# Nanobody design against a Micrococcales YCII-related domain protein

The starting design is a 115-residue nanobody (VHH) that sits against a patch of helices, loops and strand on a YCII-related domain-containing protein from Micrococcales. Structures and outcomes are not measured: each effect comes from comparing computationally predicted interfaces.

Target: MSDDGRPSNLTSPDERTTSPTTDRYDESEDDMPEDDLPETVWFALQHSRGPTVPAGTAVADDPGIAEHYAFLRRRLAAGQLVAAGPLADEPGAGLTVLAVDTLDEAERLATRDDQSVVAGVLTVRVRPWRVVLRGSAR

Starting design: EVQLVESGGGLVQTGDSLRLSCAASGSFDDFTATAWFRQAPGKQRELVARVTYNGSTYYADFAKVRFTISRDTAKQTVYLQMSSLRPEDTAVYYCAVVTPRLSYWGQGTQVTVSS

This is the structural model for those sequences.
Amino acid sequence: MSDDGRPSNLTSPDERTTSPTTDRYDESEDDMPEDDLPETVWFALQHSRGPTVPAGTAVADDPGIAEHYAFLRRRLAAGQLVAAGPLADEPGAGLTVLAVDTLDEAERLATRDDQSVVAGVLTVRVRPWRVVLRGSAR
Amino acid sequence: EVQLVESGGGLVQTGDSLRLSCAASGSFDDFTATAWFRQAPGKQRELVARVTYNGSTYYADFAKVRFTISRDTAKQTVYLQMSSLRPEDTAVYYCAVVTPRLSYWGQGTQVTVSS
């Protein structure tokens, strides 16, 4: 049984003459073009100023931010870091992109390994990012 | 849902000590740090101290020598021990707990330090 024939993910609009075959009660995966490539999923970590940074102190000046850079160095050493840096349009905002296998792993790294997040110096939102196009721009 | 209740505030004299307590109820599994803030009339709320679940602390400059933050994880309680109180320490003191995404705050407890 090499076909993943569940009918879960349908479905072109009815006006096309799509065959209602296959893969059965798991939906419509058979309708995908045959030249689709497997997609890569990376994880975007969006950071913002955290609630424990003192009033009048920039996030970059809070001593706890050093732990964020330590976190990034660990991800780089582990081969998990795609890119990271501050977002230039908002003080304290940042973006880190991780190449890890699962959302759970990305969440654990982002929320438990990053001690700046643990301390509330940064907040983080972890978002799976489906990489459908990848350029080589410098 | 998390509820925080501060207690231990009151009227004291310059030089006195006071211990504030913050009892937390509800699910605590995701909390990574706790903190104390204060707000005097007409001023911005300012950080006093924070402590992480693994014991790392940070204090504002005005608090480094005179105040100590601690937590008792078995009782789900955070403390602020304040010593050598001065009139400028007069404020409403707020407890906060934080997760990676959110913060939760108590209603505050008044500390008033008289000459």

Numbering is sequential along each chain and follows no antibody scheme. CDR1 and CDR2 gather around target Val118 and Ala119, with CDR2 also reaching target Thr52 and Asp62. CDR3 meets target Pro51, Glu107, Thr111, Val117 and Val124. All substitutions are in the binder, and each mutant is built on and compared with the baseline, the best design so far.

Mutant 1. p.Thr32Pro changes a CDR1 residue that packs on target Val118 and hydrogen-bonds to its backbone. Predicted binding is greatly reduced. Proline keeps the packing but loses the bond, and binder Ser103 comes off target Pro51. The ring cannot donate a hydrogen bond and may also distort the loop.

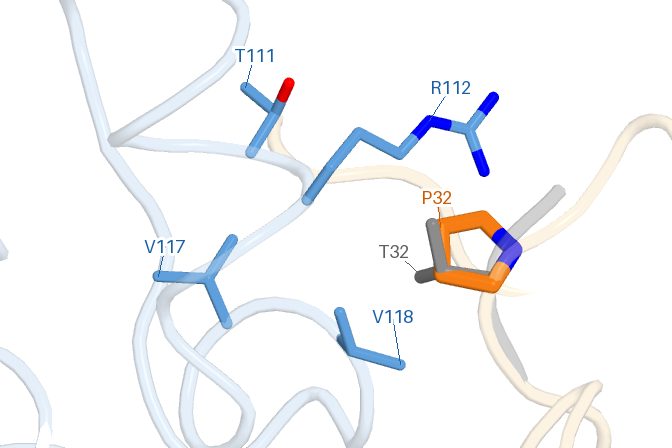
Close-up of p.Thr32Pro with target Thr111, Arg112, Val117 and Val118, showing the old side chain in gray, the new one in orange and target residues in blue. These views use one predicted model apiece and draw its polar contacts as dashes; the discussion ignores those that don't recur across predictions.

Mutant 2. p.Thr32Val replaces the same threonine at target Val118, exchanging its hydroxyl for a methyl. Predicted affinity decreases sharply. Valine only grazes Val118, and new packing between binder Phe31 and target Arg112 does not compensate. Since the two side chains have similar shapes, the hydroxyl probably holds the loop in place.

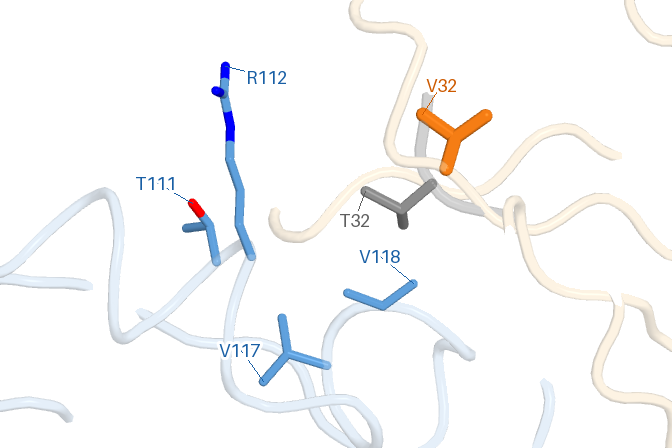
p.Thr32Val beside target Thr111, Arg112, Val117 and Val118.

Mutant 3. p.Arg50Lys alters a CDR2 residue that forms a salt bridge with target Asp62, packs on target Thr52 and hydrogen-bonds to that threonine's side chain and backbone. It is predicted to be very damaging, and the complex cannot be placed reliably. Lysine keeps the charge, but its shorter side chain and single amine probably cannot serve both partners.

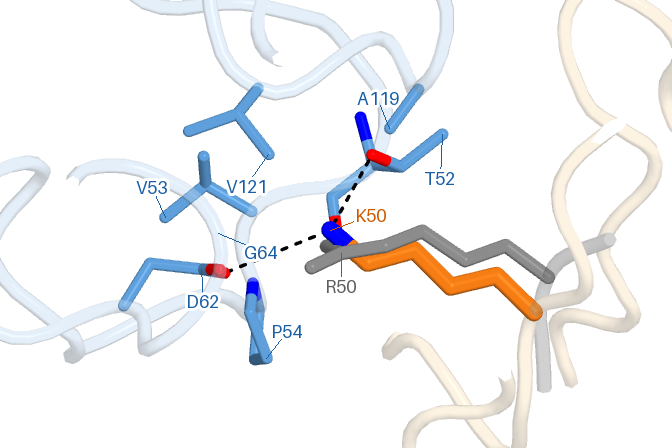
p.Arg50Lys with nearby target residues, including Thr52, Pro54 and Asp62.

Mutant 4. p.Tyr53Ser removes a CDR2 ring that rests on target Val118. Predicted binding is much reduced. Serine makes no consistent target contact, which suggests that this design relies on the ring to cover the hydrophobic valine.

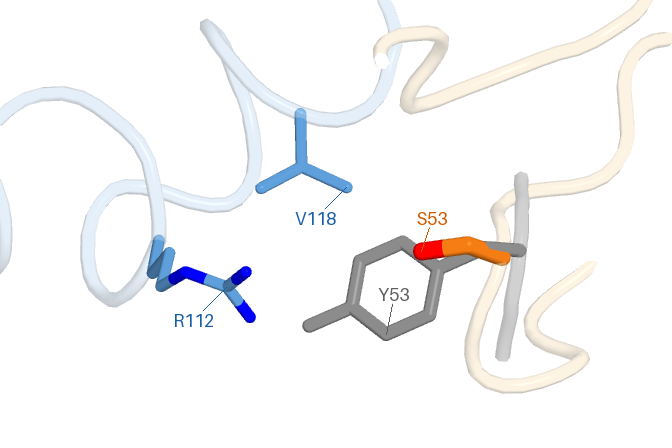
p.Tyr53Ser near target Arg112 and Val118.

Mutant 5. p.Tyr53Ser + p.Asn54Ser changes both the ring on target Val118 and its neighbor, which hydrogen-bonds to target Gln115. The pair is predicted to be harmful. Both serines only brush those partners, probably being too short. The contacts do not explain why the loss is smaller than with p.Tyr53Ser alone.

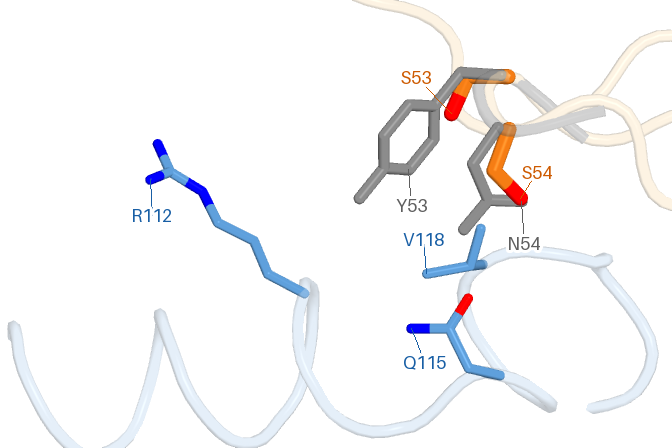
p.Tyr53Ser + p.Asn54Ser with target Arg112, Gln115 and Val118.

Mutant 6. p.Arg50Glu + p.Tyr53His reverses the charge facing target Thr52 and Asp62 and puts a smaller ring at target Val118. Predicted affinity decreases steeply, and no dependable binding arrangement emerges. Repulsion between glutamate and Asp62 is a plausible cause, though the histidine may contribute.

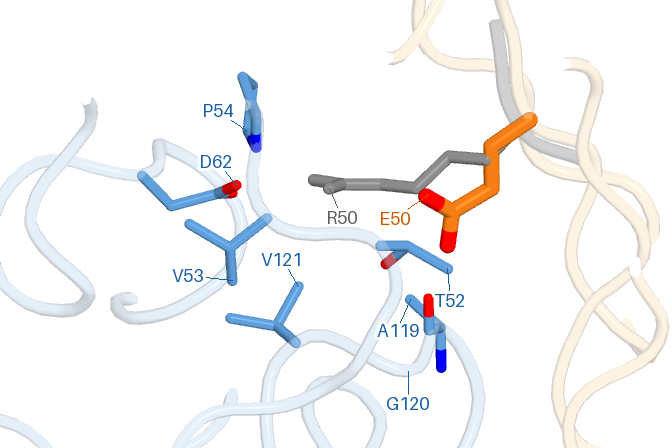
p.Arg50Glu, laid onto the earlier design's pose, with target residues including Thr52, Pro54 and Asp62.

Mutant 7. p.Thr32Val + p.Tyr53Ile puts branched aliphatic side chains at two positions that contact target Val118. The combination is predicted to be severely damaging. Its placement on the target is uncertain. Valine alone already causes a large predicted loss, so little can be said about the isoleucine.

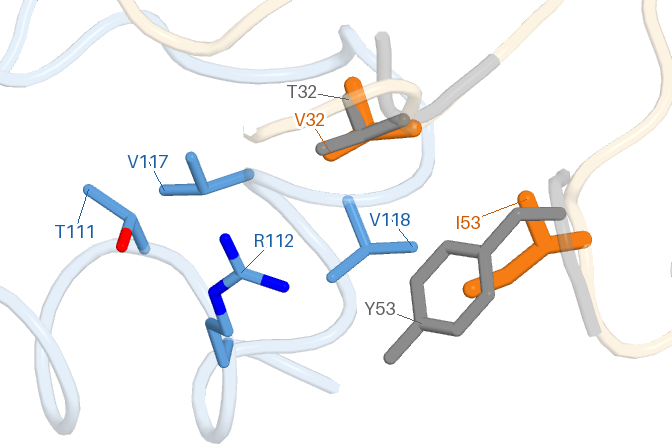
p.Thr32Val + p.Tyr53Ile with target Thr111, Arg112, Val117 and Val118.

Mutant 8. p.Thr32Arg + p.Tyr53Trp enlarges the same two residues on target Val118. Predicted binding is reduced. Arginine hydrogen-bonds to the backbone of target Thr111 and packs on target Val118 and Arg112, bringing two positive charges close together, while tryptophan scarcely reaches Val118. Binder Arg50, Asn54 and Pro100 each lose a contact, so the added bulk may shift the whole interface.

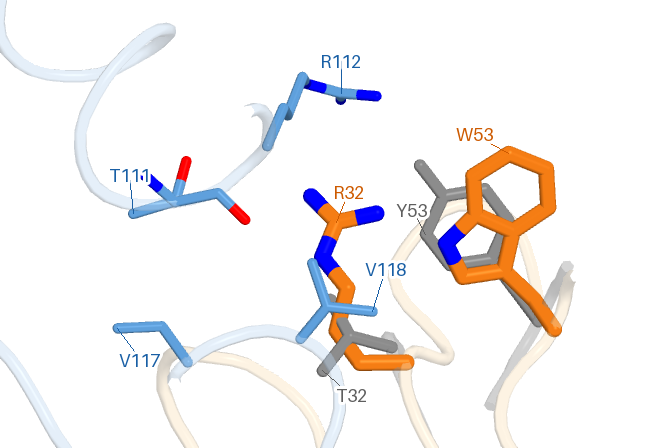
p.Thr32Arg + p.Tyr53Trp with target Thr111, Arg112, Val117 and Val118.

Mutant 9. p.Arg101Tyr + p.Ser103Gly replaces, in CDR3, an arginine salt-bridged to target Glu107 and a serine packed on target Pro51. Predicted affinity increases, and this mutant becomes the baseline. Tyr101 hydrogen-bonds to Glu107 and packs on target Thr111, while Gly103 hardly meets Pro51. Binder Phe37 gains packing on target Thr52, and binder Tyr58 leaves target Pro54. Tyrosine's mix of polar and nonpolar contact may suit this helix, but the glycine could share the credit.

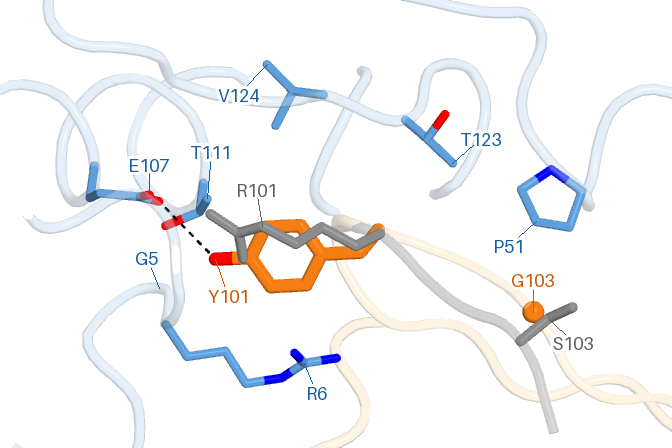
p.Arg101Tyr + p.Ser103Gly with target residues including Pro51, Glu107 and Thr111.

Mutant 10. p.Thr52Phe + p.Asn54Tyr puts aromatic rings in place of binder Thr52, which packs on target Val118 and Ala119, and binder Asn54, the starting partner of target Gln115. Predicted binding is drastically reduced, with no trustworthy placement of the nanobody. One or both rings may be too large for the space.

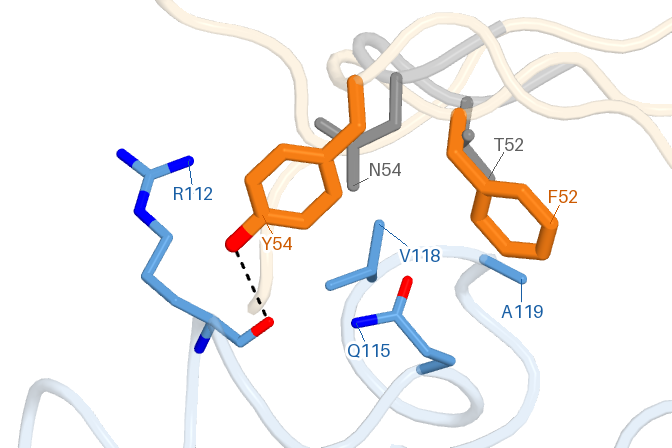
p.Thr52Phe + p.Asn54Tyr with target Arg112, Gln115, Val118 and Ala119.

Mutant 11. p.Tyr101Phe removes the hydroxyl from the ring that bonds to target Glu107 and packs on target Thr111. The substitution is predicted to be harmful. Phenylalanine keeps the packing and loses only the bond, suggesting that the acid needs a polar partner.

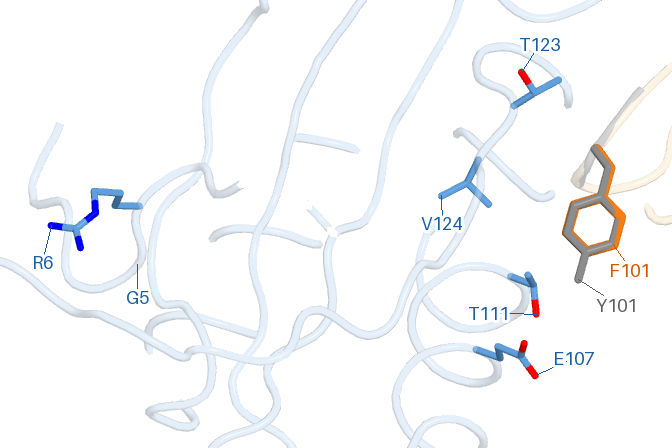
p.Tyr101Phe with target residues including Glu107, Thr111 and Val124.

Mutant 12. p.Asn54Ala + p.Pro100Ala shortens the asparagine at target Gln115 and replaces a CDR3 proline that packs on target Thr111 and Val117 and shares a backbone hydrogen bond with target Val124. Predicted affinity decreases greatly. Ala54 has no lasting contact, and Ala100 keeps Thr111 and the backbone bond but loses Val117. Either lost contact, or a more flexible CDR3, could be responsible.

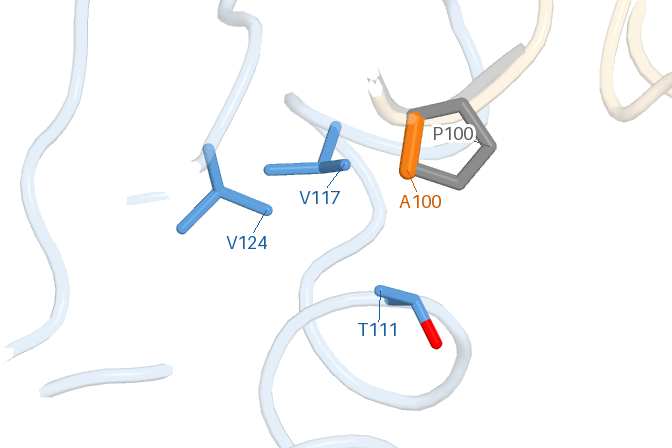
p.Pro100Ala with target Thr111, Val117 and Val124.

Mutant 13. p.Thr32Asp + p.Tyr53Phe changes the threonine bonded to target Val118 and a tyrosine that, in this baseline, only skims target Arg112 and Val118. Together they are predicted to be highly damaging, leaving the binding arrangement unresolved. Charged aspartate cannot donate a hydrogen bond as threonine does and is the likelier cause, although neither substitution is tested alone.

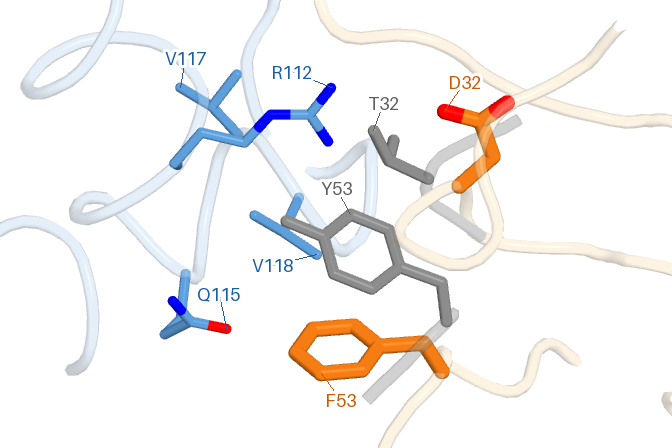
p.Thr32Asp + p.Tyr53Phe with target Arg112, Gln115, Val117 and Val118.

Mutant 14. p.Tyr53Ser + p.Leu102Arg alters two light contacts: the tyrosine by target Arg112 and Val118, and a CDR3 leucine by target Pro51 and Thr123. Predicted binding is essentially unchanged, and the baseline stays. Ser53 brushes Val118, and Arg102 remains as peripheral as leucine. The contrast with mutant 4 may reflect the tyrosine's looser contact in this baseline, though compensation by the arginine cannot be excluded.

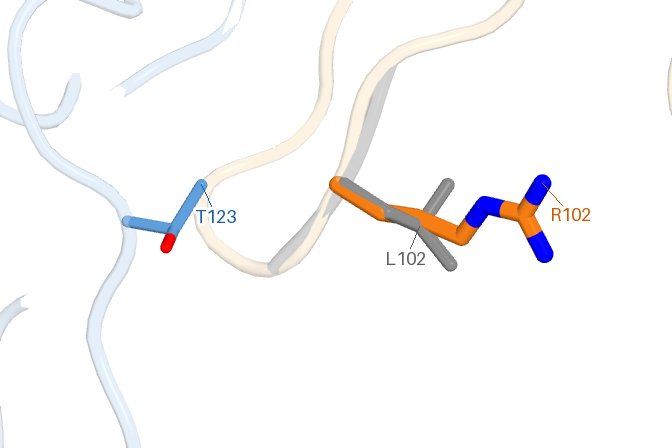
p.Leu102Arg beside target Thr123.

Mutant 15. p.Tyr53Trp + p.Pro100Arg enlarges the ring near target Val118 and replaces the proline that meets target Thr111, Val117 and Val124. Predicted affinity falls steeply. The complex has no reliable geometry. A long, charged arginine probably fits poorly in the proline's compact site, but the tryptophan may add to the loss.

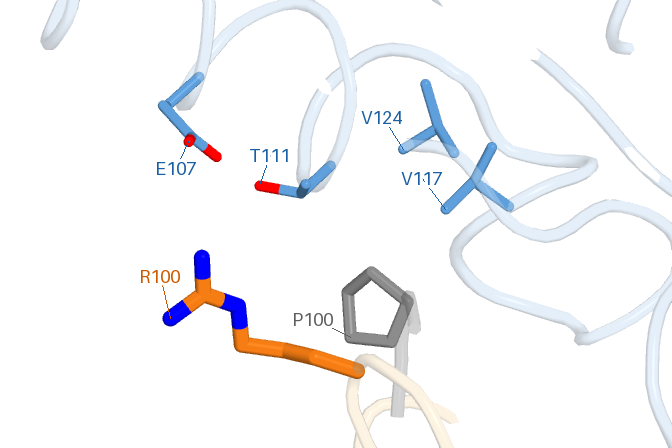
p.Pro100Arg with target Glu107, Thr111, Val117 and Val124.

Mutant 16. p.Val98Ala trims a CDR3 residue that packs on target Pro51 and Thr52. It is predicted to be advantageous and becomes the baseline. Alanine keeps the Pro51 contact, while binder Ala35 now packs on target Thr52. The smaller side chain probably lets this target loop settle closer to the nanobody.

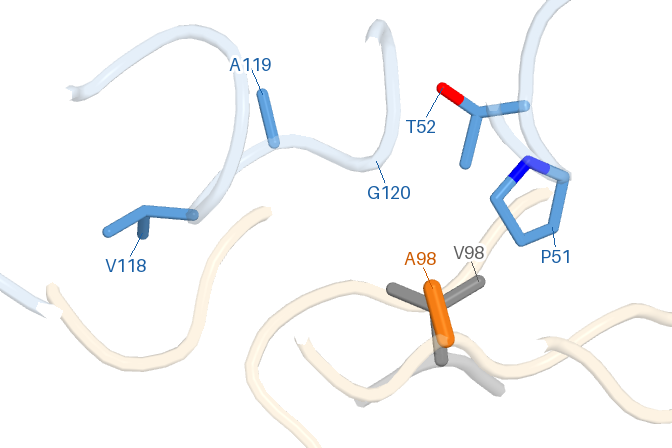
p.Val98Ala with target residues including Pro51, Thr52 and Ala119.

The best design overall is mutant 16, which carries p.Val98Ala + p.Arg101Tyr + p.Ser103Gly. Its predicted binding is greatly improved over the start, and its interface is modelled with confidence.

Final design: EVQLVESGGGLVQTGDSLRLSCAASGSFDDFTATAWFRQAPGKQRELVARVTYNGSTYYADFAKVRFTISRDTAKQTVYLQMSSLRPEDTAVYYCAVATPYLGYWGQGTQVTVSS

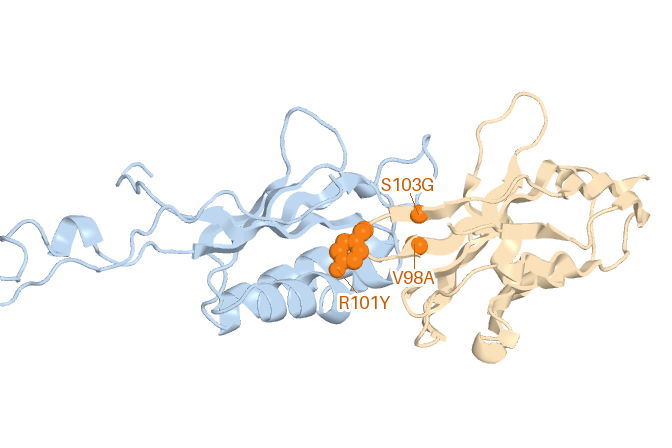
The whole final complex, with the target in pale blue, the binder in pale orange and side chains that differ from the start as orange spheres.

For this target, the predictions favor a small hydrogen-bond donor, threonine, at binder position 32 against the backbone of target Val118, and arginine at binder 50 to span target Thr52 and Asp62. Along the target's Glu107 and Thr111 helix they favor binder Tyr101, hydroxyl included. Binder Pro100 beside it packs on target Val117 and bonds to the backbone of target Val124, though the evidence for proline comes only from paired substitutions.

The target loop from Pro51 to Pro54 appears to prefer a small residue at binder 98, with binder Ala35, Phe37, Leu47 and Trp105 supplying nonpolar packing. Binder Ala33, Thr52 and Tyr53 cover target Val118 and Ala119, with the tyrosine's importance depending on context.

The predictions disfavor losing the hydroxyl at binder 32 or 101, or replacing Arg50 even with lysine. Every mutant that adds bulk at binder 32, 52, 54 or 100 also has reduced predicted binding, although each carries a second substitution.